# Side-chain substitutions in a minibinder for CopZ

The target is the bacterial copper resistance protein CopZ.

Target sequence: MKSVLKVEGMSCSHCVDKVEKFIGELDGVSSIDVSLENKTVTVEHDDKVKVDSIKEAIEDAGYDVVG

Starting binder sequence: SNHNSGLRILIMVIFTDPNGEEKRYLAVIKEDGSFPVIPTTGSKKAPEIEKDLYEVFREIVKSKEYKKVKESKKIKKVAKKYGFKPDVDMEVKQ

Predicted structure:
Amino acid sequence: MKSVLKVEGMSCSHCVDKVEKFIGELDGVSSIDVSLENKTVTVEHDDKVKVDSIKEAIEDAGYDVVG
Amino acid sequence: SNHNSGLRILIMVIFTDPNGEEKRYLAVIKEDGSFPVIPTTGSKKAPEIEKDLYEVFREIVKSKEYKKVKESKKIKKVAKKYGFKPDVDMEVKQ
């Protein structure tokens, strides 16, 4: 499964590392791609991972999920 | 957020090619002994690199040599095999 989330507030390379680490702690994640250019976070995952959990991980990292 | 109980060790391996392009791999070492290796931003699917890193982390987990991971000759050997410059960062989370 692939989830694409729109994220505001990511302005630097440190943001990429932080988002990756928070999402990577979820069980069932197979890849993570943070695009500062597109303001998106794309996650490949199994069906155990809920989109709300990905959203929470990004928000815990300090950024806003807008769509 | 959902927190698993116990310690987690997060190891980011960054391989940089001669053009300055980075390939990033996040290893998440969990309390139950599992250690998924996740390609992250800038990485393309590379089964050979992922397998080599998995085997290195398998040995690190068995030996519990986490403090030595930044100096790992095994990670440096993987990087040399593919012509990359390695960088390794480790973080312990609860």

All structures and binding outcomes here are computed predictions, not measurements.

## The charged helix and the neighboring strand

What happens with D89A and E91Q, which neutralize two acids on the binder's fourth strand?

Result: A predicted loss, so the starting design remains the current lead. Asp89 and Glu91 both form salt bridges with Lys21 on the target's helix. Ala89 makes no lasting contact and Gln91 only grazes target Asp17 and Lys21, suggesting that the lysine needs a negatively charged partner.

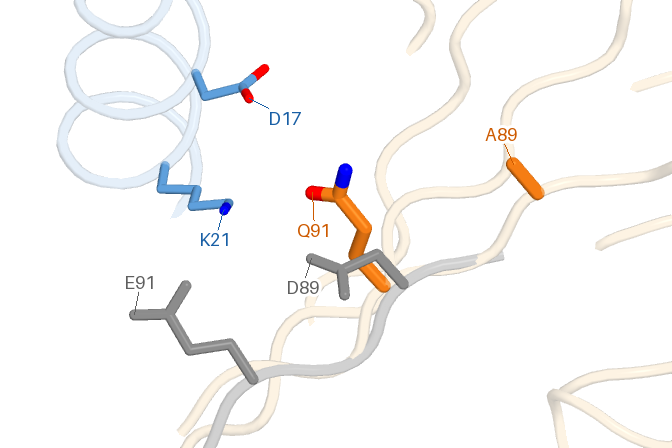
D89A and E91Q near target Asp17 and Lys21, with the old binder overlaid on the new pose, old side chains gray, new ones orange and target residues blue. Here and below, any dashes link polar atoms that lie close in one sampled model; the description keeps to bonds found in a majority of the models.

Does S1N, at the binder's N-terminus, matter?

Result: Predicted binding is essentially unchanged, and the substitution is not kept. Ser1 only brushes target Asp60, and Asn1 finds no regular partner, as suits a peripheral loop position.

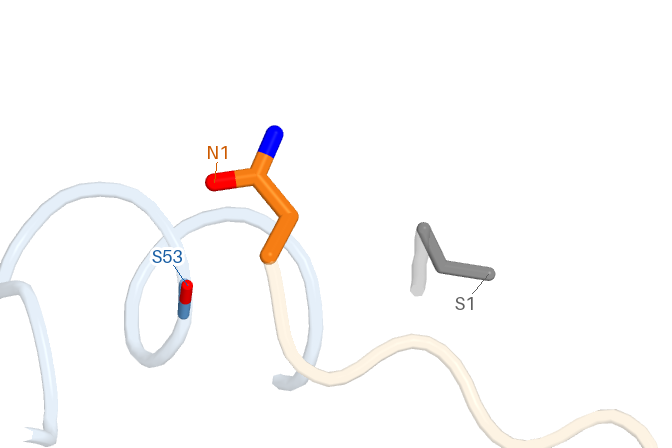
S1N near target Ser53, with the old binder overlaid on the new pose.

How does I38V, on the binder's third strand, fare?

Result: This variant is expected to be a weaker binder. Ile38 rests against target Gly24, Val29, Ser31 and Ile32, spanning helix and strand. Valine, one carbon smaller, picks up target Ser30 but loses Gly24, so it probably fills the space between them less well.

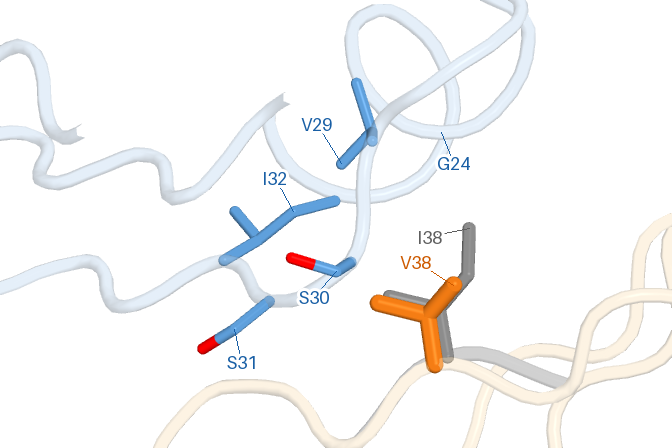
I38V beside target Gly24 and Val29 through Ile32.

What about R8E with M12V, both on the first strand?

Result: A large predicted loss. Binder Arg8 lightly touches target Glu25, and binder Met12 skims Asp17 and Glu20. The variant cannot be placed reliably on CopZ. Glu8 may be repelled by this acidic surface, but its effect cannot be separated from that of Val12.

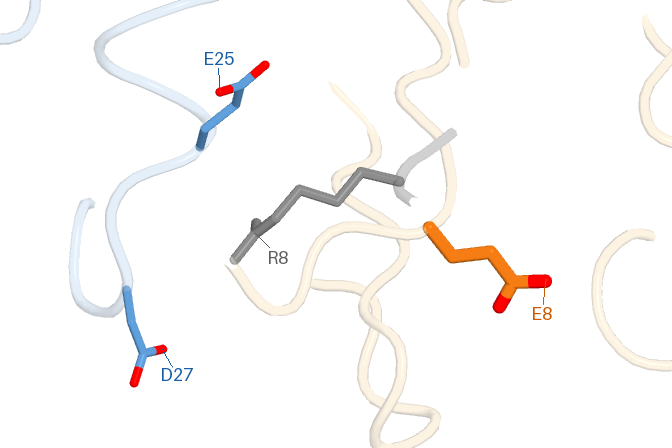
R8E near target Glu25 and Asp27.

What does V28R do on the second strand?

Result: There is no clear predicted change, so Val28 stays. Where valine scarcely reaches target Gly24, arginine hydrogen-bonds to its backbone and forms a salt bridge with target Asp27. Binder Leu26 and Ile38 give up some contacts, however, which may offset the new bonds.

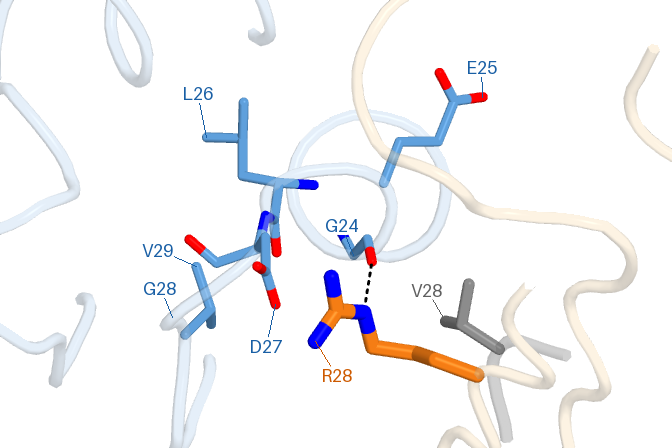
V28R beside target Gly24 through Val29.

What if R8I accompanies I38V?

Result: The pair gives a predicted loss. Ile8 lacks arginine's light contact with target Glu25, and Val38 again misses target Gly24. The outcome resembles that of I38V alone, so it says little about position 8.

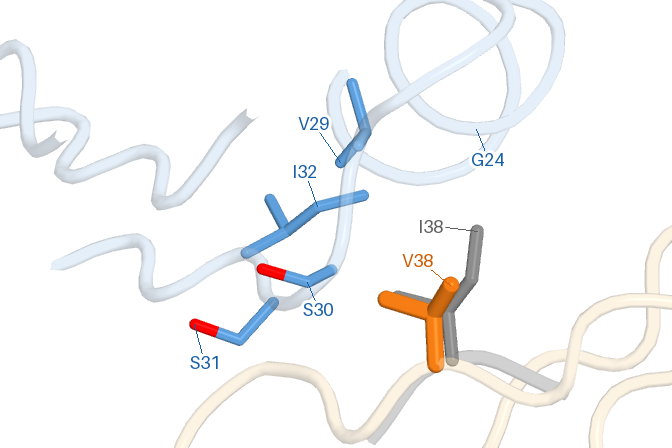
I38V in the paired variant, with target Gly24 and Val29 through Ile32.

How do L26A on the second strand and T40V on the third work together?

Result: The variant is expected to be a much weaker binder. In the current lead, Leu26 lies against target Lys21, while Thr40 hydrogen-bonds to target Glu20 and touches Ile32. The substitutions remove nonpolar bulk and a hydroxyl, but no dependable bound structure emerges to show which matters.

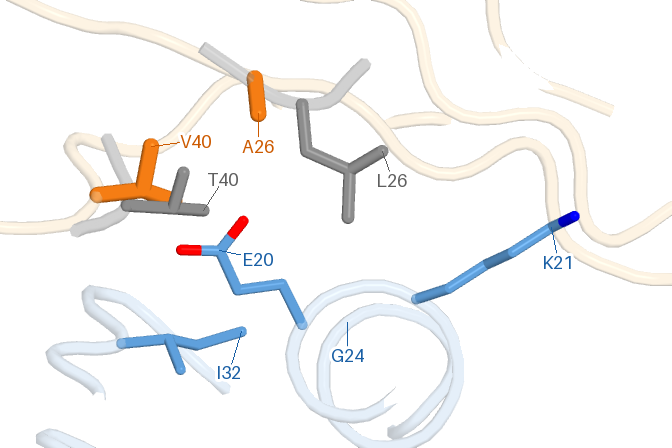
L26A and T40V near target Glu20, Lys21, Gly24 and Ile32.

## Around the target's Glu25 and Glu20

What follows from two loop substitutions, N4H and F35P?

Result: A large predicted loss. Binder Asn4 only skims target Glu25 and Asp27, and binder Phe35 has no persistent target contact, yet the variant's placement becomes uncertain. The contacts do not explain this, though proline could distort the loop preceding the third strand.

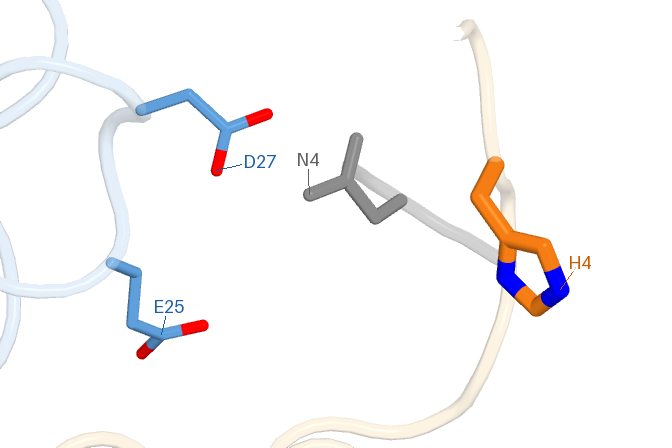
N4H near target Glu25 and Asp27, with the variant overlaid on the earlier pose.

Does K93R, exchanging positive residues on the fourth strand, make a difference?

Result: It brings a large predicted gain and becomes the current lead. Both side chains lie against target Glu25 and form a salt bridge with it, while binder Leu10 now also meets target Lys21. Arginine's broad, flat guanidinium group may engage the carboxylate with better geometry, although the contacts alone do not explain the size of the gain.

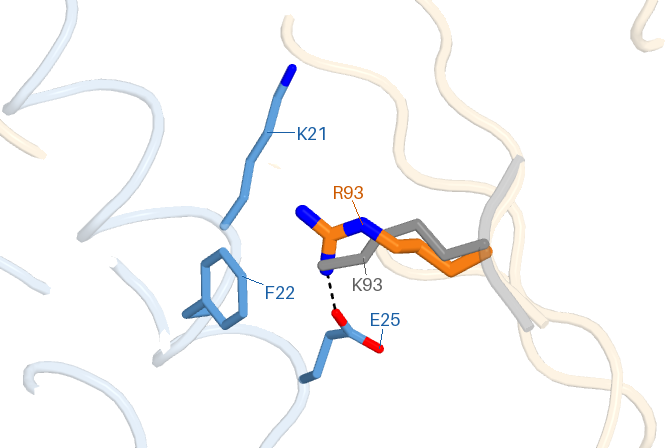
K93R beside target Lys21, Phe22 and Glu25.

What happens when R8N and R24Y replace two binder arginines?

Result: Much weaker binding is expected. In the current lead, Arg8 forms a salt bridge with target Glu25, and Arg24, on the second strand, bridges target Asp17 and Glu20. Neutral replacements cannot supply that charge pairing, which may be why no convincing complex is predicted.

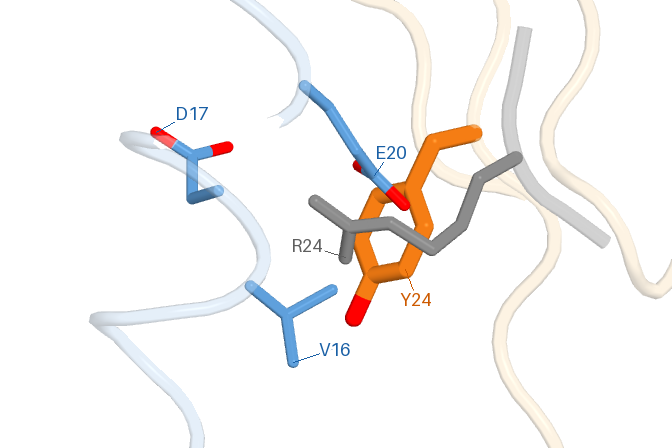
R24Y near target Val16, Asp17 and Glu20, with the variant overlaid on the earlier pose.

How does the third strand respond to T40A?

Result: A predicted gain, and Ala40 joins Arg93 in the current lead. Alanine still touches target Glu20 but gives up threonine's hydrogen bond to it and the contact with target Ile32. Binder Arg24 now settles against Glu20, while Arg8 trades its salt bridge with target Glu25 for one with Asp27 and a hydrogen bond to Glu25's backbone. A smaller residue may let its neighbors fit better.

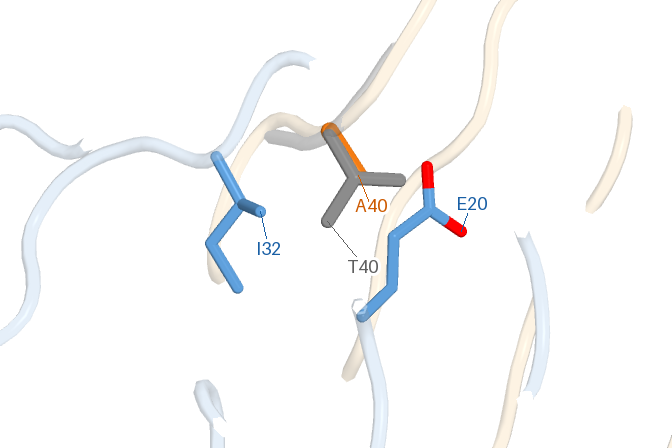
T40A beside target Glu20 and Ile32.

What is the effect of R8K with E91I?

Result: This is expected to be a much weaker binder. Lys8 keeps the charge but loses arginine's bonds to target Glu25 and Asp27, and nonpolar Ile91 cannot form the salt bridge to target Lys21. Either change could contribute.

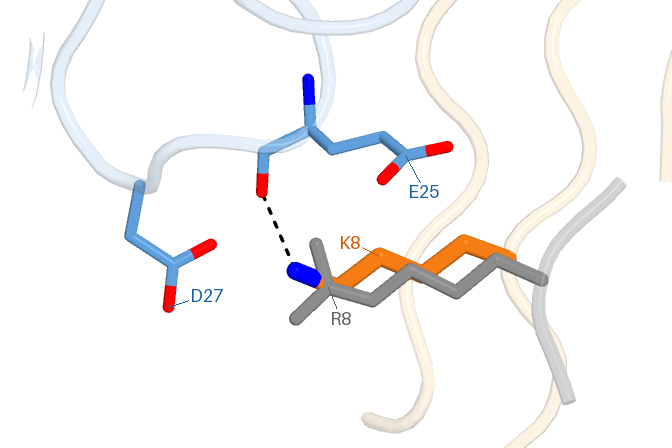
R8K near target Glu25 and Asp27.

## Across the binder's sheet and its edges

What comes of combining T41S, on the third strand, with R93K?

Result: The predicted loss is large. Ser41 preserves threonine's hydrogen bonds but loses contact with target Val16. Lys93 still pairs with target Glu25 but misses Phe22, which Arg93 touches in the current lead. Both substitutions thus keep polar bonds while shedding packing.

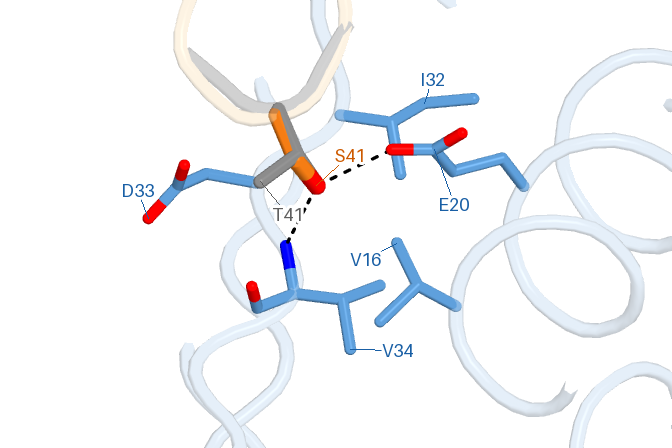
T41S in the paired variant, with target Val16, Glu20 and Ile32 through Val34.

How do the nonpolar swaps L10M and V28L fare on the first and second strands?

Result: A large predicted loss. Leu10 contacts target Lys21 and Glu25, whereas Met10 keeps only Lys21. Leu28 sits more fully against target Gly24 than valine does, but binder Arg8 and Leu26 lose their partners. The longer side chains may disturb the fit along the helix.

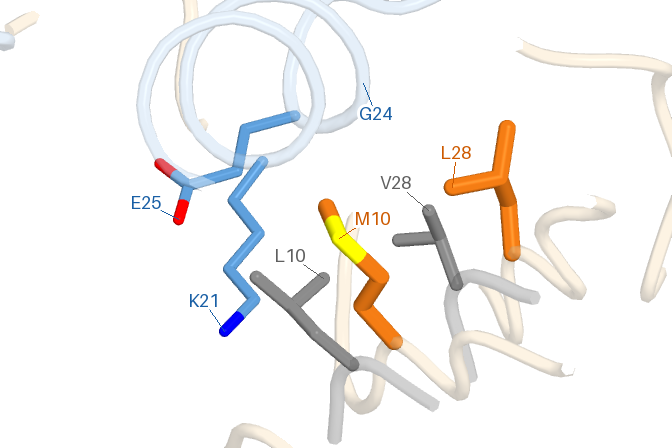
L10M and V28L near target Lys21, Gly24 and Glu25.

What does T41S do alone?

Result: Weaker binding is expected. Serine retains the hydrogen bonds to target Glu20 and to the backbone of target Ile32 and Val34. Only the Val16 contact disappears, which points to threonine's methyl group. The larger loss in the earlier pairing with R93K also supports arginine at binder position 93.

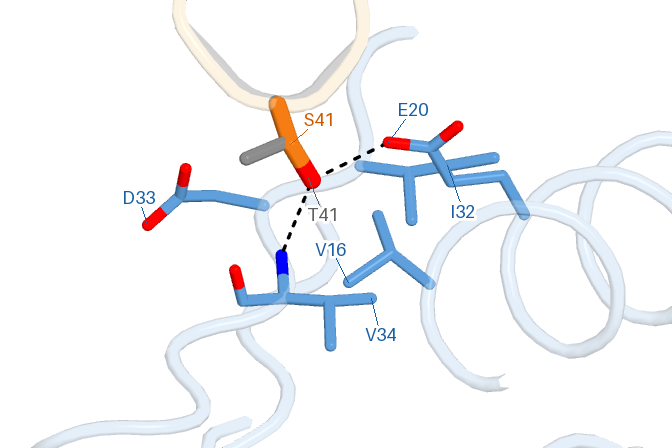
T41S beside target Val16, Glu20 and Ile32 through Val34.

How does I38V behave with Ala40 and Arg93 in place?

Result: Here the predicted loss is large. Val38 touches only target Ser30, giving up Gly24, Val29, Ser31 and Ile32, and binder Leu26 and Asp89 disengage from target Lys21. Isoleucine's extra reach seems to help seat the surrounding sheet.

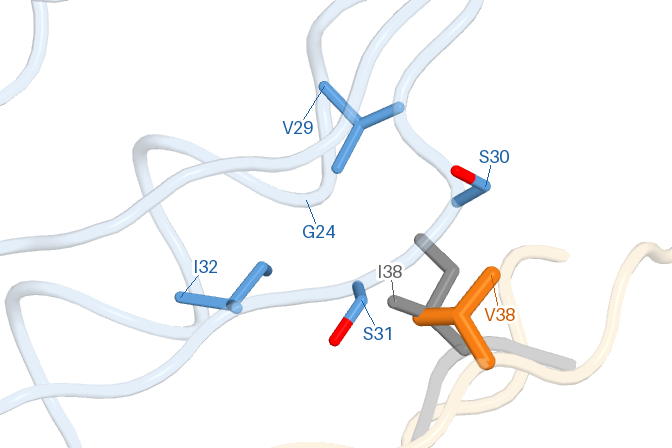
I38V with target Gly24 and Val29 through Ile32.

What happens with R8G and L10P on the first strand?

Result: A much weaker binder is expected. Gly8 loses arginine's bonds to target Glu25 and Asp27, and Pro10 touches target Lys21 but no longer Glu25. Glycine is flexible and proline lacks a backbone NH, so either could also destabilize the strand.

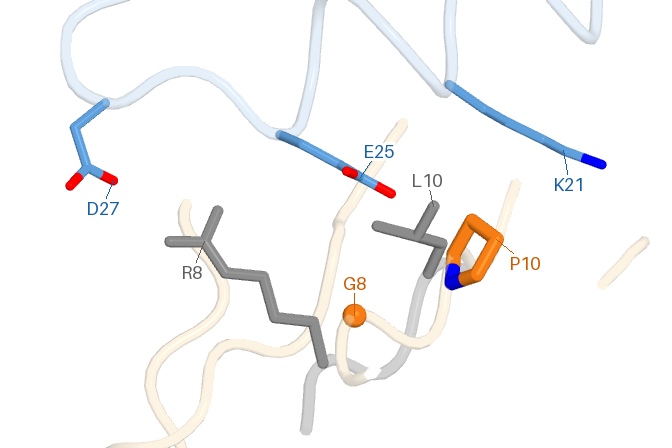
R8G and L10P near target Lys21, Glu25 and Asp27.

What about S43A in a binder loop with D87S on the fourth strand?

Result: The variant is expected to be a stronger binder and becomes the current lead. Neither position contacts CopZ consistently, before or after. Binder Pro39 gains contact with target Ser31, and Arg8 leaves target Asp27 and Glu25's backbone for a salt bridge with Glu25. Removing an acid might suit this acidic target, but the contacts offer no direct explanation, and neither substitution is tested alone.

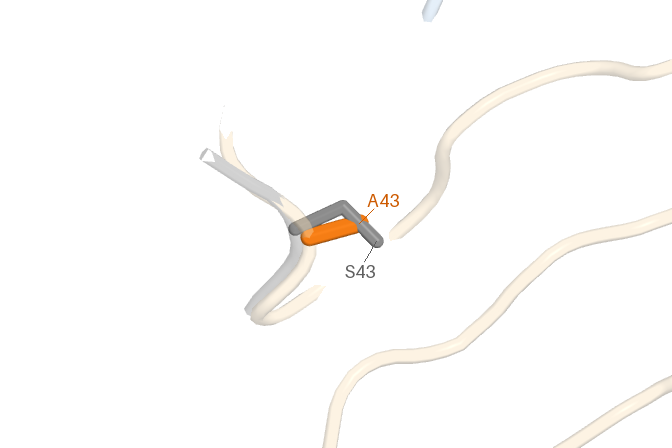
S43A, with no target residue close enough to be drawn.

## What CopZ wants from a binder

The best design overall carries T40A, S43A, D87S and K93R, a large predicted gain over the start.

Final binder sequence: SNHNSGLRILIMVIFTDPNGEEKRYLAVIKEDGSFPVIPATGAKKAPEIEKDLYEVFREIVKSKEYKKVKESKKIKKVAKKYGFKPSVDMEVRQ

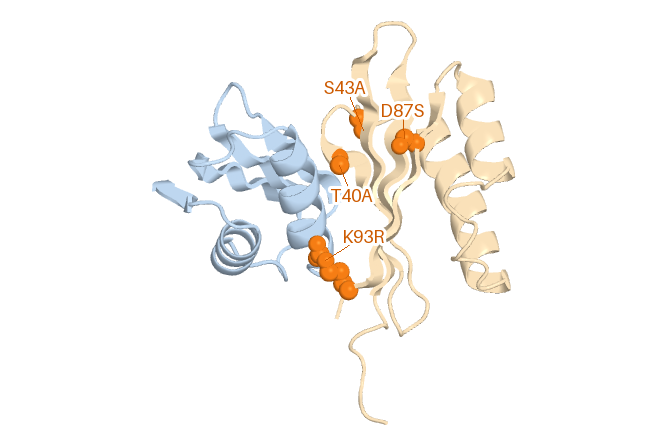
The final complex, with the target pale blue, the binder pale orange and side chains that differ from the start as orange spheres.

The predictions favor a third strand that pairs with CopZ's strand, through backbone hydrogen bonds from binder Pro39 and Thr41 to target Ile32. Along it, they prefer isoleucine at 38 to span helix and strand, a small alanine at 40, and threonine at 41 to combine hydrogen bonding with packing against target Val16.

Against the helix and adjoining loop, they favor complementary charges: binder Arg24 for target Asp17 and Glu20, Asp89 and Glu91 for target Lys21, and Arg8, Lys30 and Arg93 for target Glu25 and Asp27. Binder Leu10 and Leu26 add nonpolar packing. Arginine over lysine at 93 is the clearest of these preferences, since the rest come from contacts or paired substitutions.

The predictions argue against neutralizing those salt bridges, trimming binder Ile38 or Thr41, and, more tentatively, introducing proline or glycine in or near the sheet. Extra polar bonds alone do not ensure a predicted gain, and the fit of the surrounding side chains appears to matter as much.